# Minibinder variants against a Tat pathway signal sequence domain protein

The target was a Tat pathway signal sequence domain protein from Hyphomicrobiales.

Target sequence: MSLIDFGRAASLRTVVGVAATLGVALPAAAAPTVSVELNRLEPRETACRVSLVIKNEAEKALDSLKLDLVFFDKQGVIARRLAVEAGPLRATKTSVKLFEATDLGCDAVGRVLLNDVTACSGEADCLGLIATSSKVKDVEFGK

Starting minibinder: GEKYVEKRYGKLLFLAVQAIPYGDIEYYVFYVKEFDDNGNILSDSIYIYEVEDAEENLKKKVSDEIFKRMLDLIEAIK

In silico complex, binder last:
Amino acid sequence: MSLIDFGRAASLRTVVGVAATLGVALPAAAAPTVSVELNRLEPRETACRVSLVIKNEAEKALDSLKLDLVFFDKQGVIARRLAVEAGPLRATKTSVKLFEATDLGCDAVGRVLLNDVTACSGEADCLGLIATSSKVKDVEFGK
Amino acid sequence: GEKYVEKRYGKLLFLAVQAIPYGDIEYYVFYVKEFDDNGNILSDSIYIYEVEDAEENLKKKVSDEIFKRMLDLIEAIK
């Protein structure tokens, strides 16, 4: 139904640029190559200790992976926002990264958001590199 | 257990913790908070490096001023 009115020009039929749908040239969007798992929230006196299990499945190391993390309370209100440099990450290696969110009780955390990835060793789509998951009951970790 | 040192430089508060989260690998975790004139947190940044690689990585990742302050914390925690 190329019902663009063809009466004028044969070149309008070159809208057949749609024929570029031969399906042989366009790679699918690249799958994430780094998984960041929220593995544990451990209560500390005045803080919540966070364990991230980070797997770099790529055969290339990442010198930097800067995570913009937002912690929401159980009412959906922002309780803490942290910028975490989790790099370097060696090629094909799983690493555990542990840090504390100060002045935040673990029982107050409702969910965690990877809001942005602000550095990833010069990759074009830093956020698209990451798949998030959670092992913590009732606490989602999304992007 | 864990060793830590805290130092304030104007409106910047630095905390360094030396910890072993899993296995036998020691890490430095640096916490850097910046405050506004009213005492509210403007930024809250965390840097996590293996002890053996920390200085080399920090030199590449932070400003010269921040790096100098982090070196002060490394010396103090030793």
């Amino acid at each position: 139904m190329s019902l663009i009115d063809f009466g004028r020009a044969a070149s309008l039929r070159t809208v057949v640029g749609v024929a570029a749908t031969l399906g042989v040239a366009l790679p699918a969007a690249a799958a994430p190559t780094v998984s960041v798992e929220l593995n544990r929230l451990e209560p500390r006196e005045t803080a919540c200790r966070v364990s991230l299990v980070i797997k770099n499945e790529a055969e290339k190391a990442l010198d930097s992976l800067k995570l913009d993390l937002v912690f929401f309370d159980k009412q959906g209100v922002i309780a803490r926002r942290l910028a975490v440099e989790a790099g370097p990450l060696r090629a094909t290696k799983t690493s555990v990264k542990l840090f504390e969110a100060t002045d935040l009780g673990c029982d107050a955390v409702g969910r965690v958001l990877l809001n942005d990835v602000t550095a990833c060793s010069g990759e074009a789509d830093c956020l698209g590199l990451i798949a998030t998951s959670s092992k913590v009951k009732d606490v989602e970790f999304g992007k | 257990g864990e060793k830590y040192v805290e130092k304030r430089y104007g409106k910047l508060l630095f905390l360094a913790v030396q910890a072993i989260p899993y296995g036998d690998i020691e890490y430095y975790v640096f916490y850097v908070k910046e405050f506004d004139d009213n005492g509210n947190i403007l930024s809250d940044s965390i840097y996590i490096y293996e002890v053996e690689d920390a200085e080399e990585n920090l030199k590449k990742k932070v400003s010269d001023e921040i790096f100098k302050r982090m070196l002060d914390l490394i010396e103090a925690i030793k």

Every structure and every effect on binding described here came from prediction, not from a laboratory test.

## The binder's third and fourth strands

Y27L weakened predicted binding relative to the starting design, which served as the first template. On binder strand 3, the tyrosine had only grazed target V96 and K97, whereas leucine settled against target L98. Elsewhere, however, binder D44 lost its hold on target L82 and A83, and binder K33 lost its hydrogen bond to target T102. Those losses may have outweighed the new hydrophobic contact.

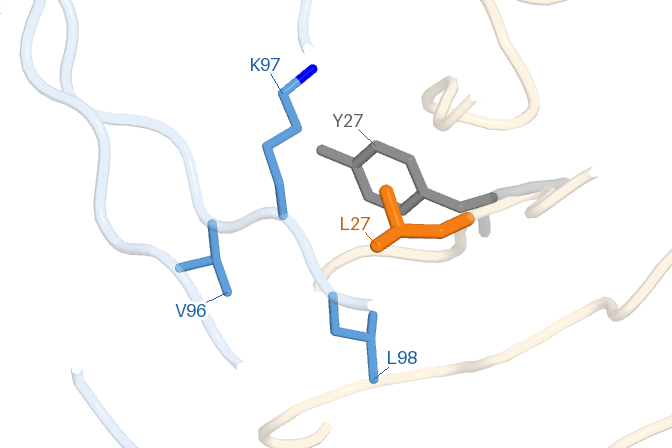
Y27L beside target V96, K97 and L98, with the old side chain gray, the new one orange and target residues blue. Only one of the repeated predictions is pictured each time, with dashes for its possible hydrogen bonds; some don't hold up in repeat predictions, and the text doesn't count them.

With Y47R and E50D, the binder was predicted to bind far less tightly. On strand 4, Y47 had rested against target E85, and E50 had formed a salt bridge with target R90. Arginine might have seemed a natural partner for E85, but this design could not be placed reliably on the target, and neither swap could be blamed alone.

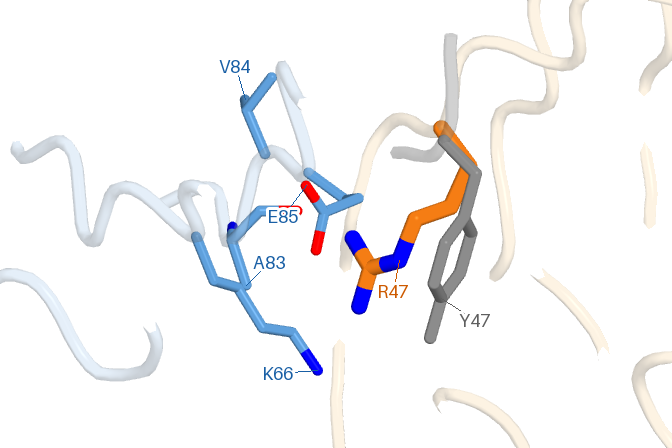
Y47R, laid onto the template's pose, near target K66, A83, V84 and E85.

I46H seemed to hurt modelled binding badly, leaving no dependable pose. The isoleucine had nestled among target L82, V84 and F99 while its backbone paired with target A83 and E85. A branched hydrocarbon suits both a strand and such a greasy patch, and the polar histidine ring probably served neither as well.

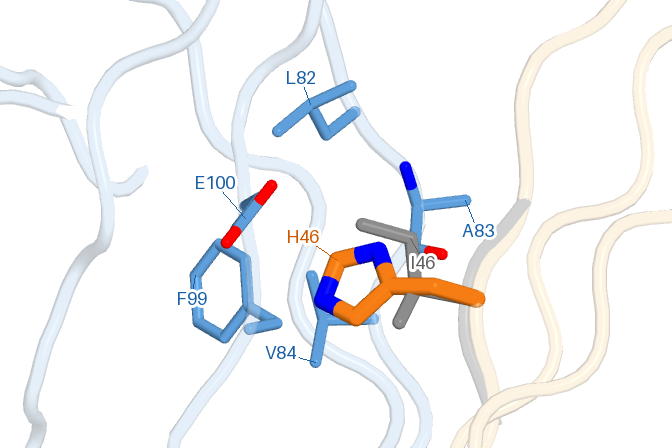
I46H, superimposed on the template's pose, among target L82, V84 and F99.

Y31K with S45W greatly weakened predicted binding. Binder Y31 had leaned on target E100 and hydrogen-bonded to its backbone, while binder S45 had scarcely reached target A83. No trustworthy complex emerged to show whether the trouble was the lost ring, the added charge or the bulky tryptophan.

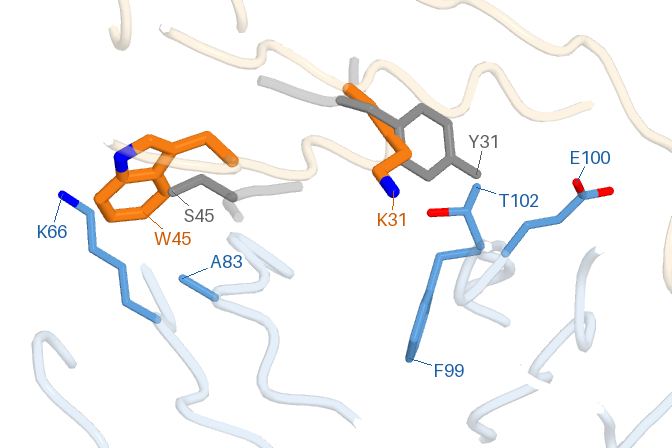
Y31K and S45W with target K66, A83, F99, E100 and T102.

With Y31H, the binder appeared to bind more tightly in the prediction, and this design became the template. Histidine only brushed target E100, giving up the tyrosine's hydrogen bond. Binder K33 came to rest against target T102, but binder I48 lost its backbone bond to target E85. The contacts did not readily explain the gain.

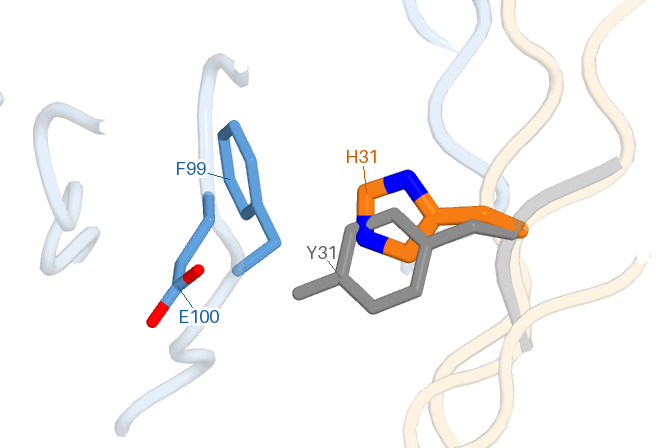
Y31H next to target F99 and E100.

Y27Q with F67Y seemed to help computed binding, and both swaps were carried forward. Where Y27 had made no lasting contact, glutamine hydrogen-bonded to the backbone of target V96 and L98, as an amide can along an exposed strand edge. Binder Q18 gained a hydrogen bond to target E100, binder I20 met target L98, and binder I48 regained its backbone pairing, although binder K61 lost a salt bridge to target D63. Position 67, on binder helix 2, had no steady target contact before or after, so Q27 was the likelier contributor, though it was never tested alone.

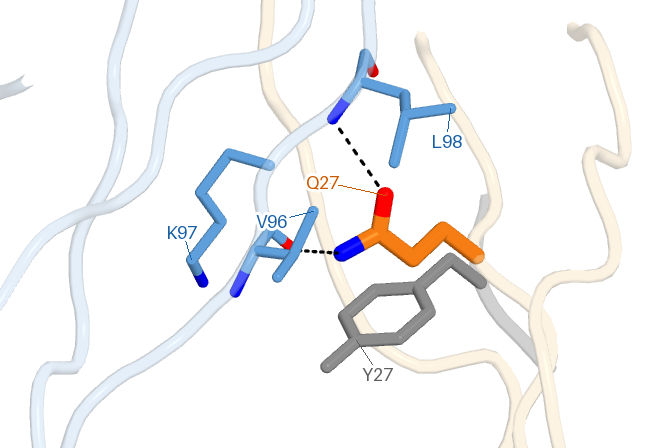
Y27Q alongside target V96, K97 and L98.

## The hydrophobic center and its borders

I48M sharply weakened predicted binding. Methionine still touched target K97 and F99, but lost the isoleucine's contact with target V84 and its backbone bond to target E85. A flexible, unbranched chain may have held strand 4 less firmly. The strand 2 contacts, from binder Q18 to target E100 and from binder I20 to target R49 and L98, also disappeared.

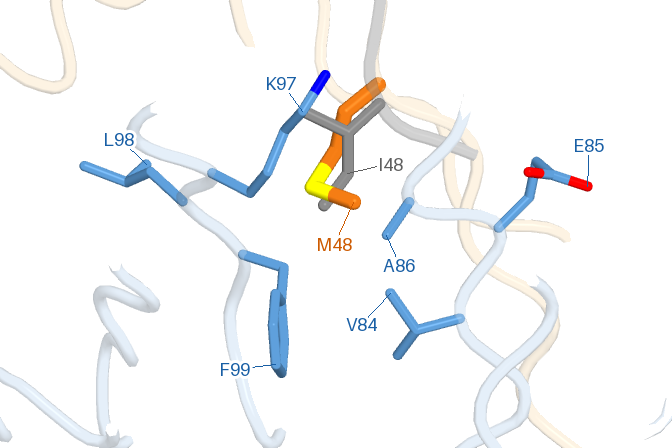
I48M with target V84, E85, K97 and F99.

With H31Q and D44W, the binder was expected to bind less tightly. Locally both looked reasonable: glutamine reached the backbone of target E100, and tryptophan kept the aspartate's contacts with target L82 and A83 while spreading over R80, A101 and T102. Yet binder Q18 and I20 again let go, suggesting that the large ring was accommodated at a cost elsewhere.

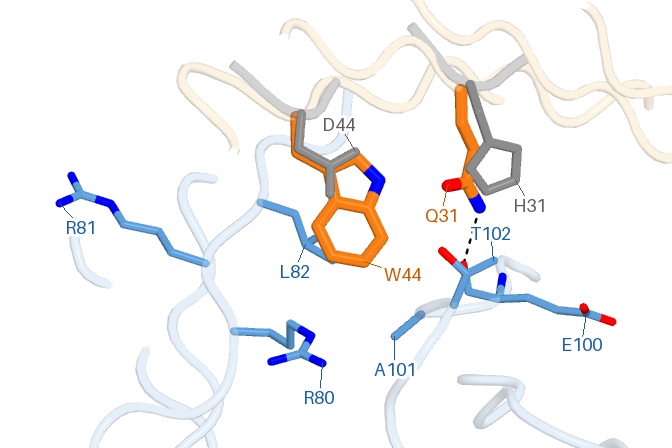
D44W and H31Q near target R80, L82, E100, A101 and T102.

Y22F with S45K seemed very damaging to modelled binding, and the design had no reliable placement. Binder Y22 had lain across target V96 and L98, while binder S45 had hardly met the target. The swaps removed a hydroxyl and put a positive charge on strand 4, and either could have been responsible.

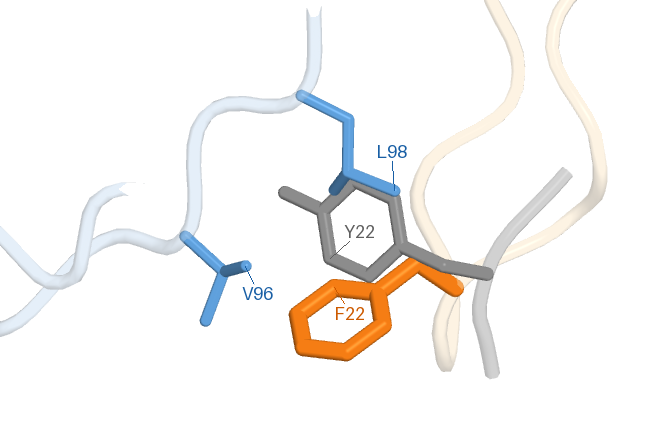
Y22F, laid onto the template's pose, beside target V96 and L98.

Q27L with K61Q greatly reduced predicted binding. Leucine's side chain could not replace the glutamine's hydrogen bonds to target V96 and L98, and it merely skimmed them. On binder helix 1, K61 had bonded to target S64 and formed a salt bridge with E85, whereas Q61 bonded to the backbone of target D63 and leaned on E85. Binder Q18 and I20 disengaged too. The lost polar pairings at either swapped position plausibly mattered.

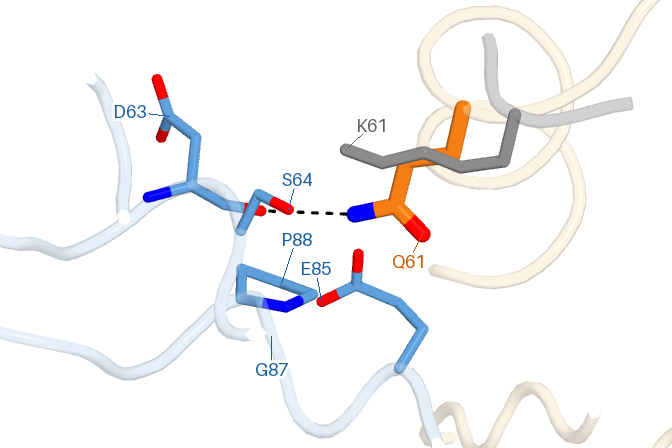
K61Q among target D63, S64, E85, G87 and P88.

With Q18Y and D44Y, the modelled binder held the target far less tightly. Binder Y44 kept its backbone pairing, lay against target R80 and L82, and hydrogen-bonded to T102. Binder Y18, however, lost the glutamine's bond to target E100, binder I20 came away, and binder Q27 released target V96. Gains around position 44 apparently could not repay losses across the sheet.

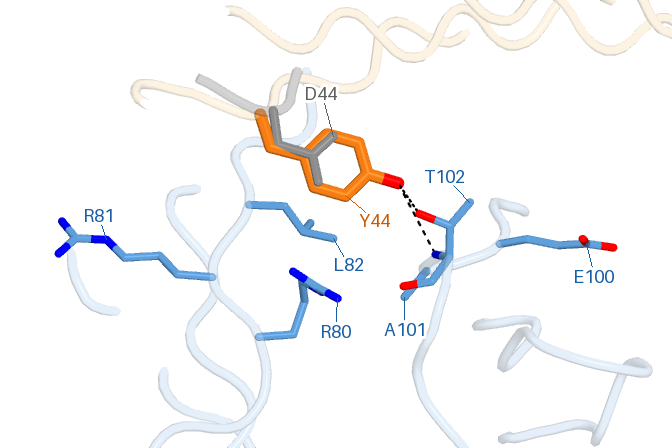
D44Y with target R80, L82, E100 and T102.

Y22D with K33R seemed to hurt computed binding severely. Arginine preserved the lysine's hydrogen bond to target T102 and pressed against that residue as well. Aspartate, though, abandoned the tyrosine's place on target V96 and L98 and only grazed R40, while binder Q18 and I20 lost their contacts. A small charged group was probably a poor substitute on that nonpolar surface.

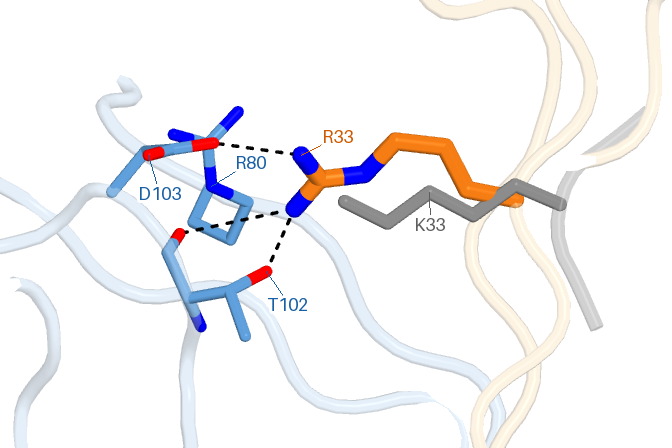
K33R near target R80, T102 and D103.

S45Y with I48D weakened predicted binding drastically, and no convincing pose remained. Binder I48 had sat against target V84, K97 and F99, where burying a carboxylate would be costly. That seemed the likelier cause, although tyrosine in place of the barely engaged S45 could have contributed.

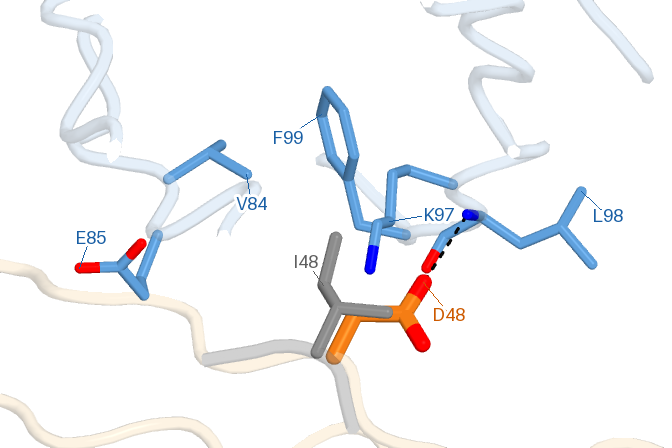
I48D among target V84, E85, K97 and F99.

With V29W and I48L, the binder was predicted to bind much less tightly. On strand 3, V29 had touched only target F99, whereas tryptophan also covered R49, L98 and E100, the very partners that binder Q18 and I20 now lost. Leucine kept the backbone bond to target E85 but traded F99 for A86. The tryptophan may have crowded out its neighbors, and leucine may have had a less suitable shape.

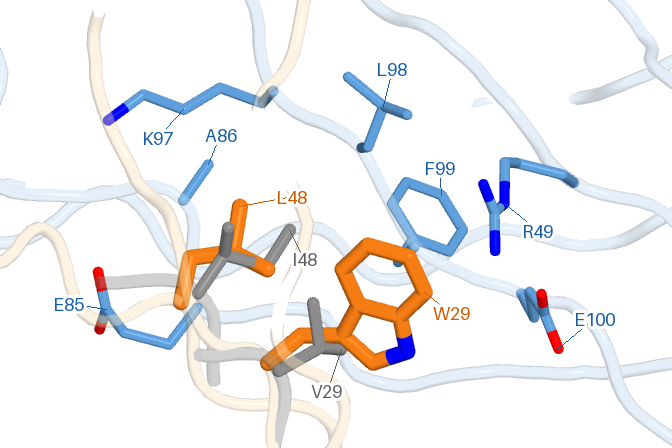
I48L and V29W with target R49, E85, A86, L98, F99 and E100.

D44E with S45K seemed to cost a great deal of modelled binding. Binder D44 had touched target L82 and paired with the backbone of A83, which binder S45 just reached. Without a credible pose, the cause stayed open. S45K had now appeared in two such designs, but never by itself.

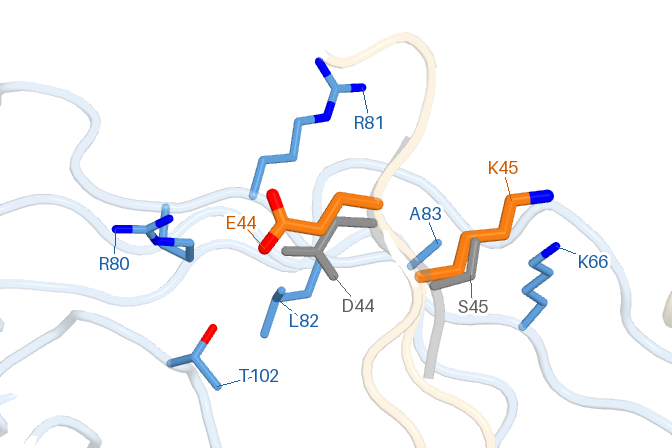
D44E and S45K, superimposed on the template's pose, near target K66, R80, L82 and A83.

## Helix 1 and the target's loops

Y22L with N57F strongly weakened predicted binding. On binder helix 1, phenylalanine extended the asparagine's contact with target P88 to include D63. Leucine, meanwhile, lost the tyrosine's hold on target V96 and L98, and binder Q18 and I20 detached. The damage plausibly lay on strand 2, where hydrophobicity alone did not keep position 22 engaged.

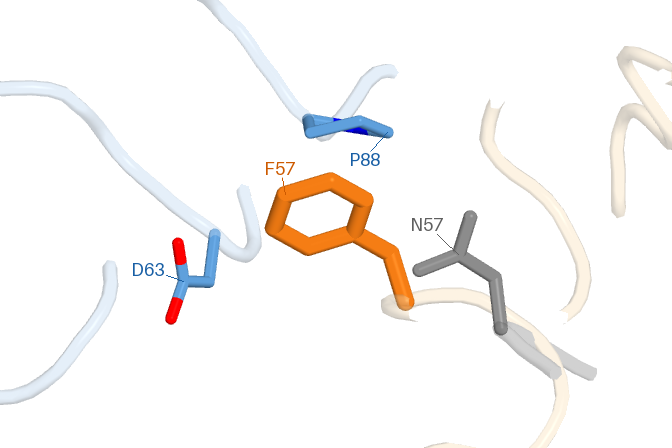
N57F beside target D63 and P88.

With H31Y and N57W, the binder appeared to bind more tightly in the prediction, and this design became the template. The restored tyrosine recovered its hydrogen bond to the backbone of target E100. Tryptophan lay against target D63 and P88, where asparagine had reached only the proline, and aromatic rings often stack well on proline. Since histidine had earlier outperformed tyrosine at binder position 31, W57 was the more probable source of the gain, though it was not isolated.

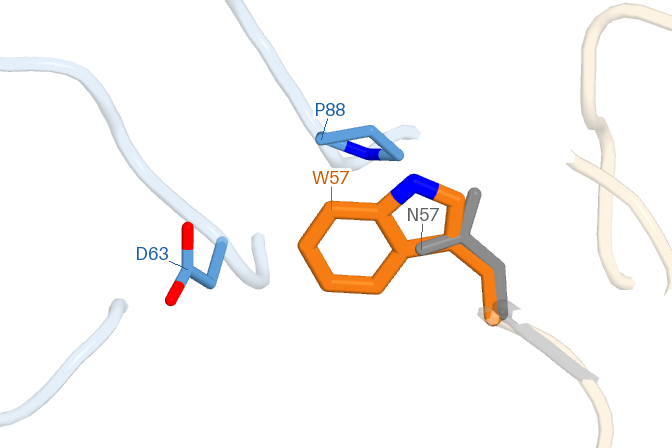
N57W beside target D63 and P88.

D44E with W57N seemed to hurt computed binding badly. Glutamate reproduced the aspartate's salt bridge to target R80 and its contacts with L82 and A83. Asparagine had no stable contact with the loops that tryptophan had covered, and binder Q18 and I20 lost their partners. This fitted a role for W57, without clearing the longer acid at position 44.

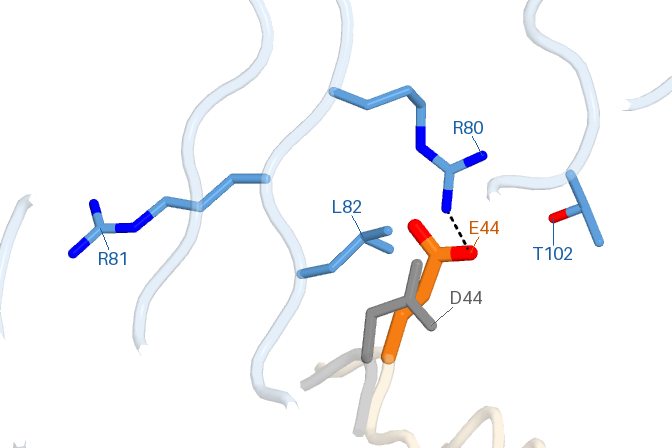
D44E near target R80, R81, L82 and T102.

K61H greatly weakened predicted binding. In this template the lysine had only skirted target D63, S64 and E85, whereas histidine hydrogen-bonded to D63. Binder W57 shifted its packing from target D63 to E85 and G87, binder Y49 left target P88, and binder D44 left target L82. Lysine's positive charge may have been useful near these acidic residues even without a fixed partner.

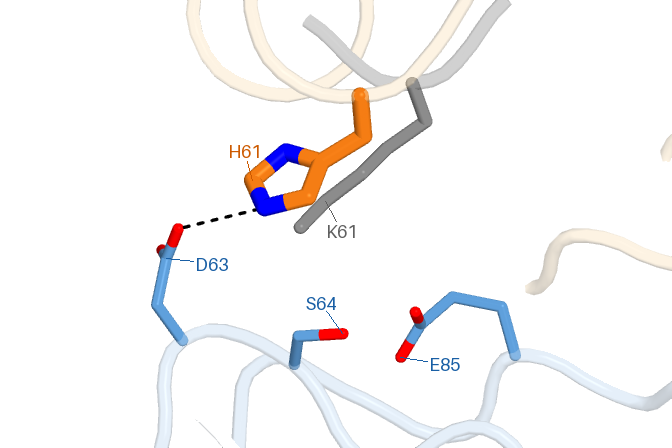
K61H with target D63, S64 and E85.

## The whole interface

The best design overall was the template made by H31Y and N57W. It differed from the start by Y27Q, N57W and F67Y, had a confidently modelled interface, and was predicted to bind far better.

Final minibinder: GEKYVEKRYGKLLFLAVQAIPYGDIEQYVFYVKEFDDNGNILSDSIYIYEVEDAEEWLKKKVSDEIYKRMLDLIEAIK

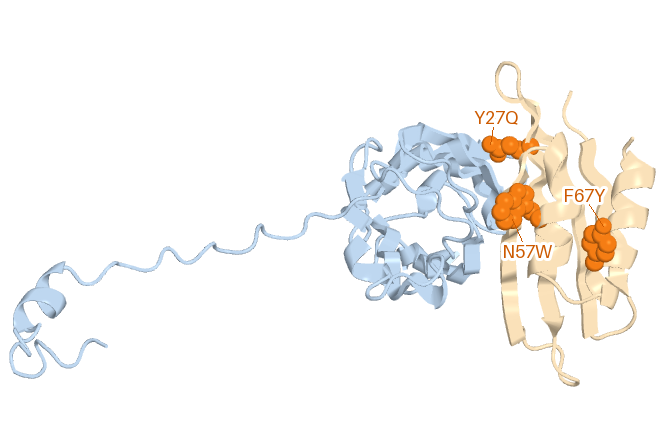
The final complex, with the target pale blue, the binder pale orange and side chains that differ from the start as orange spheres.

The predictions favored a binder whose fourth strand paired with the backbone of target A83 and E85, with isoleucines at binder positions 46 and 48 covering the patch formed by target L82, V84, K97 and F99. Single swaps supported both isoleucines, as well as lysine at binder position 61 near target D63 and E85.

Less directly, they favored an amide at binder position 27 for the backbone of target V96 and L98, tyrosine at binder position 22 over those same residues, and a broad aromatic ring at binder position 57 against target P88. Binder Q18 and I20 seemed worth protecting, since their contacts with target E100, R49 and L98 vanished in many weaker designs. Binder position 31 accepted histidine or tyrosine.

The predictions disfavored polar or reshaped side chains at binder positions 46 and 48, leucine at 27 and loss of the lysine at 61. Larger residues at binder positions 29, 44 and 45 also fared poorly, though always alongside another swap. Extra local contact was generally a poor trade when the rest of the sheet lost its hold.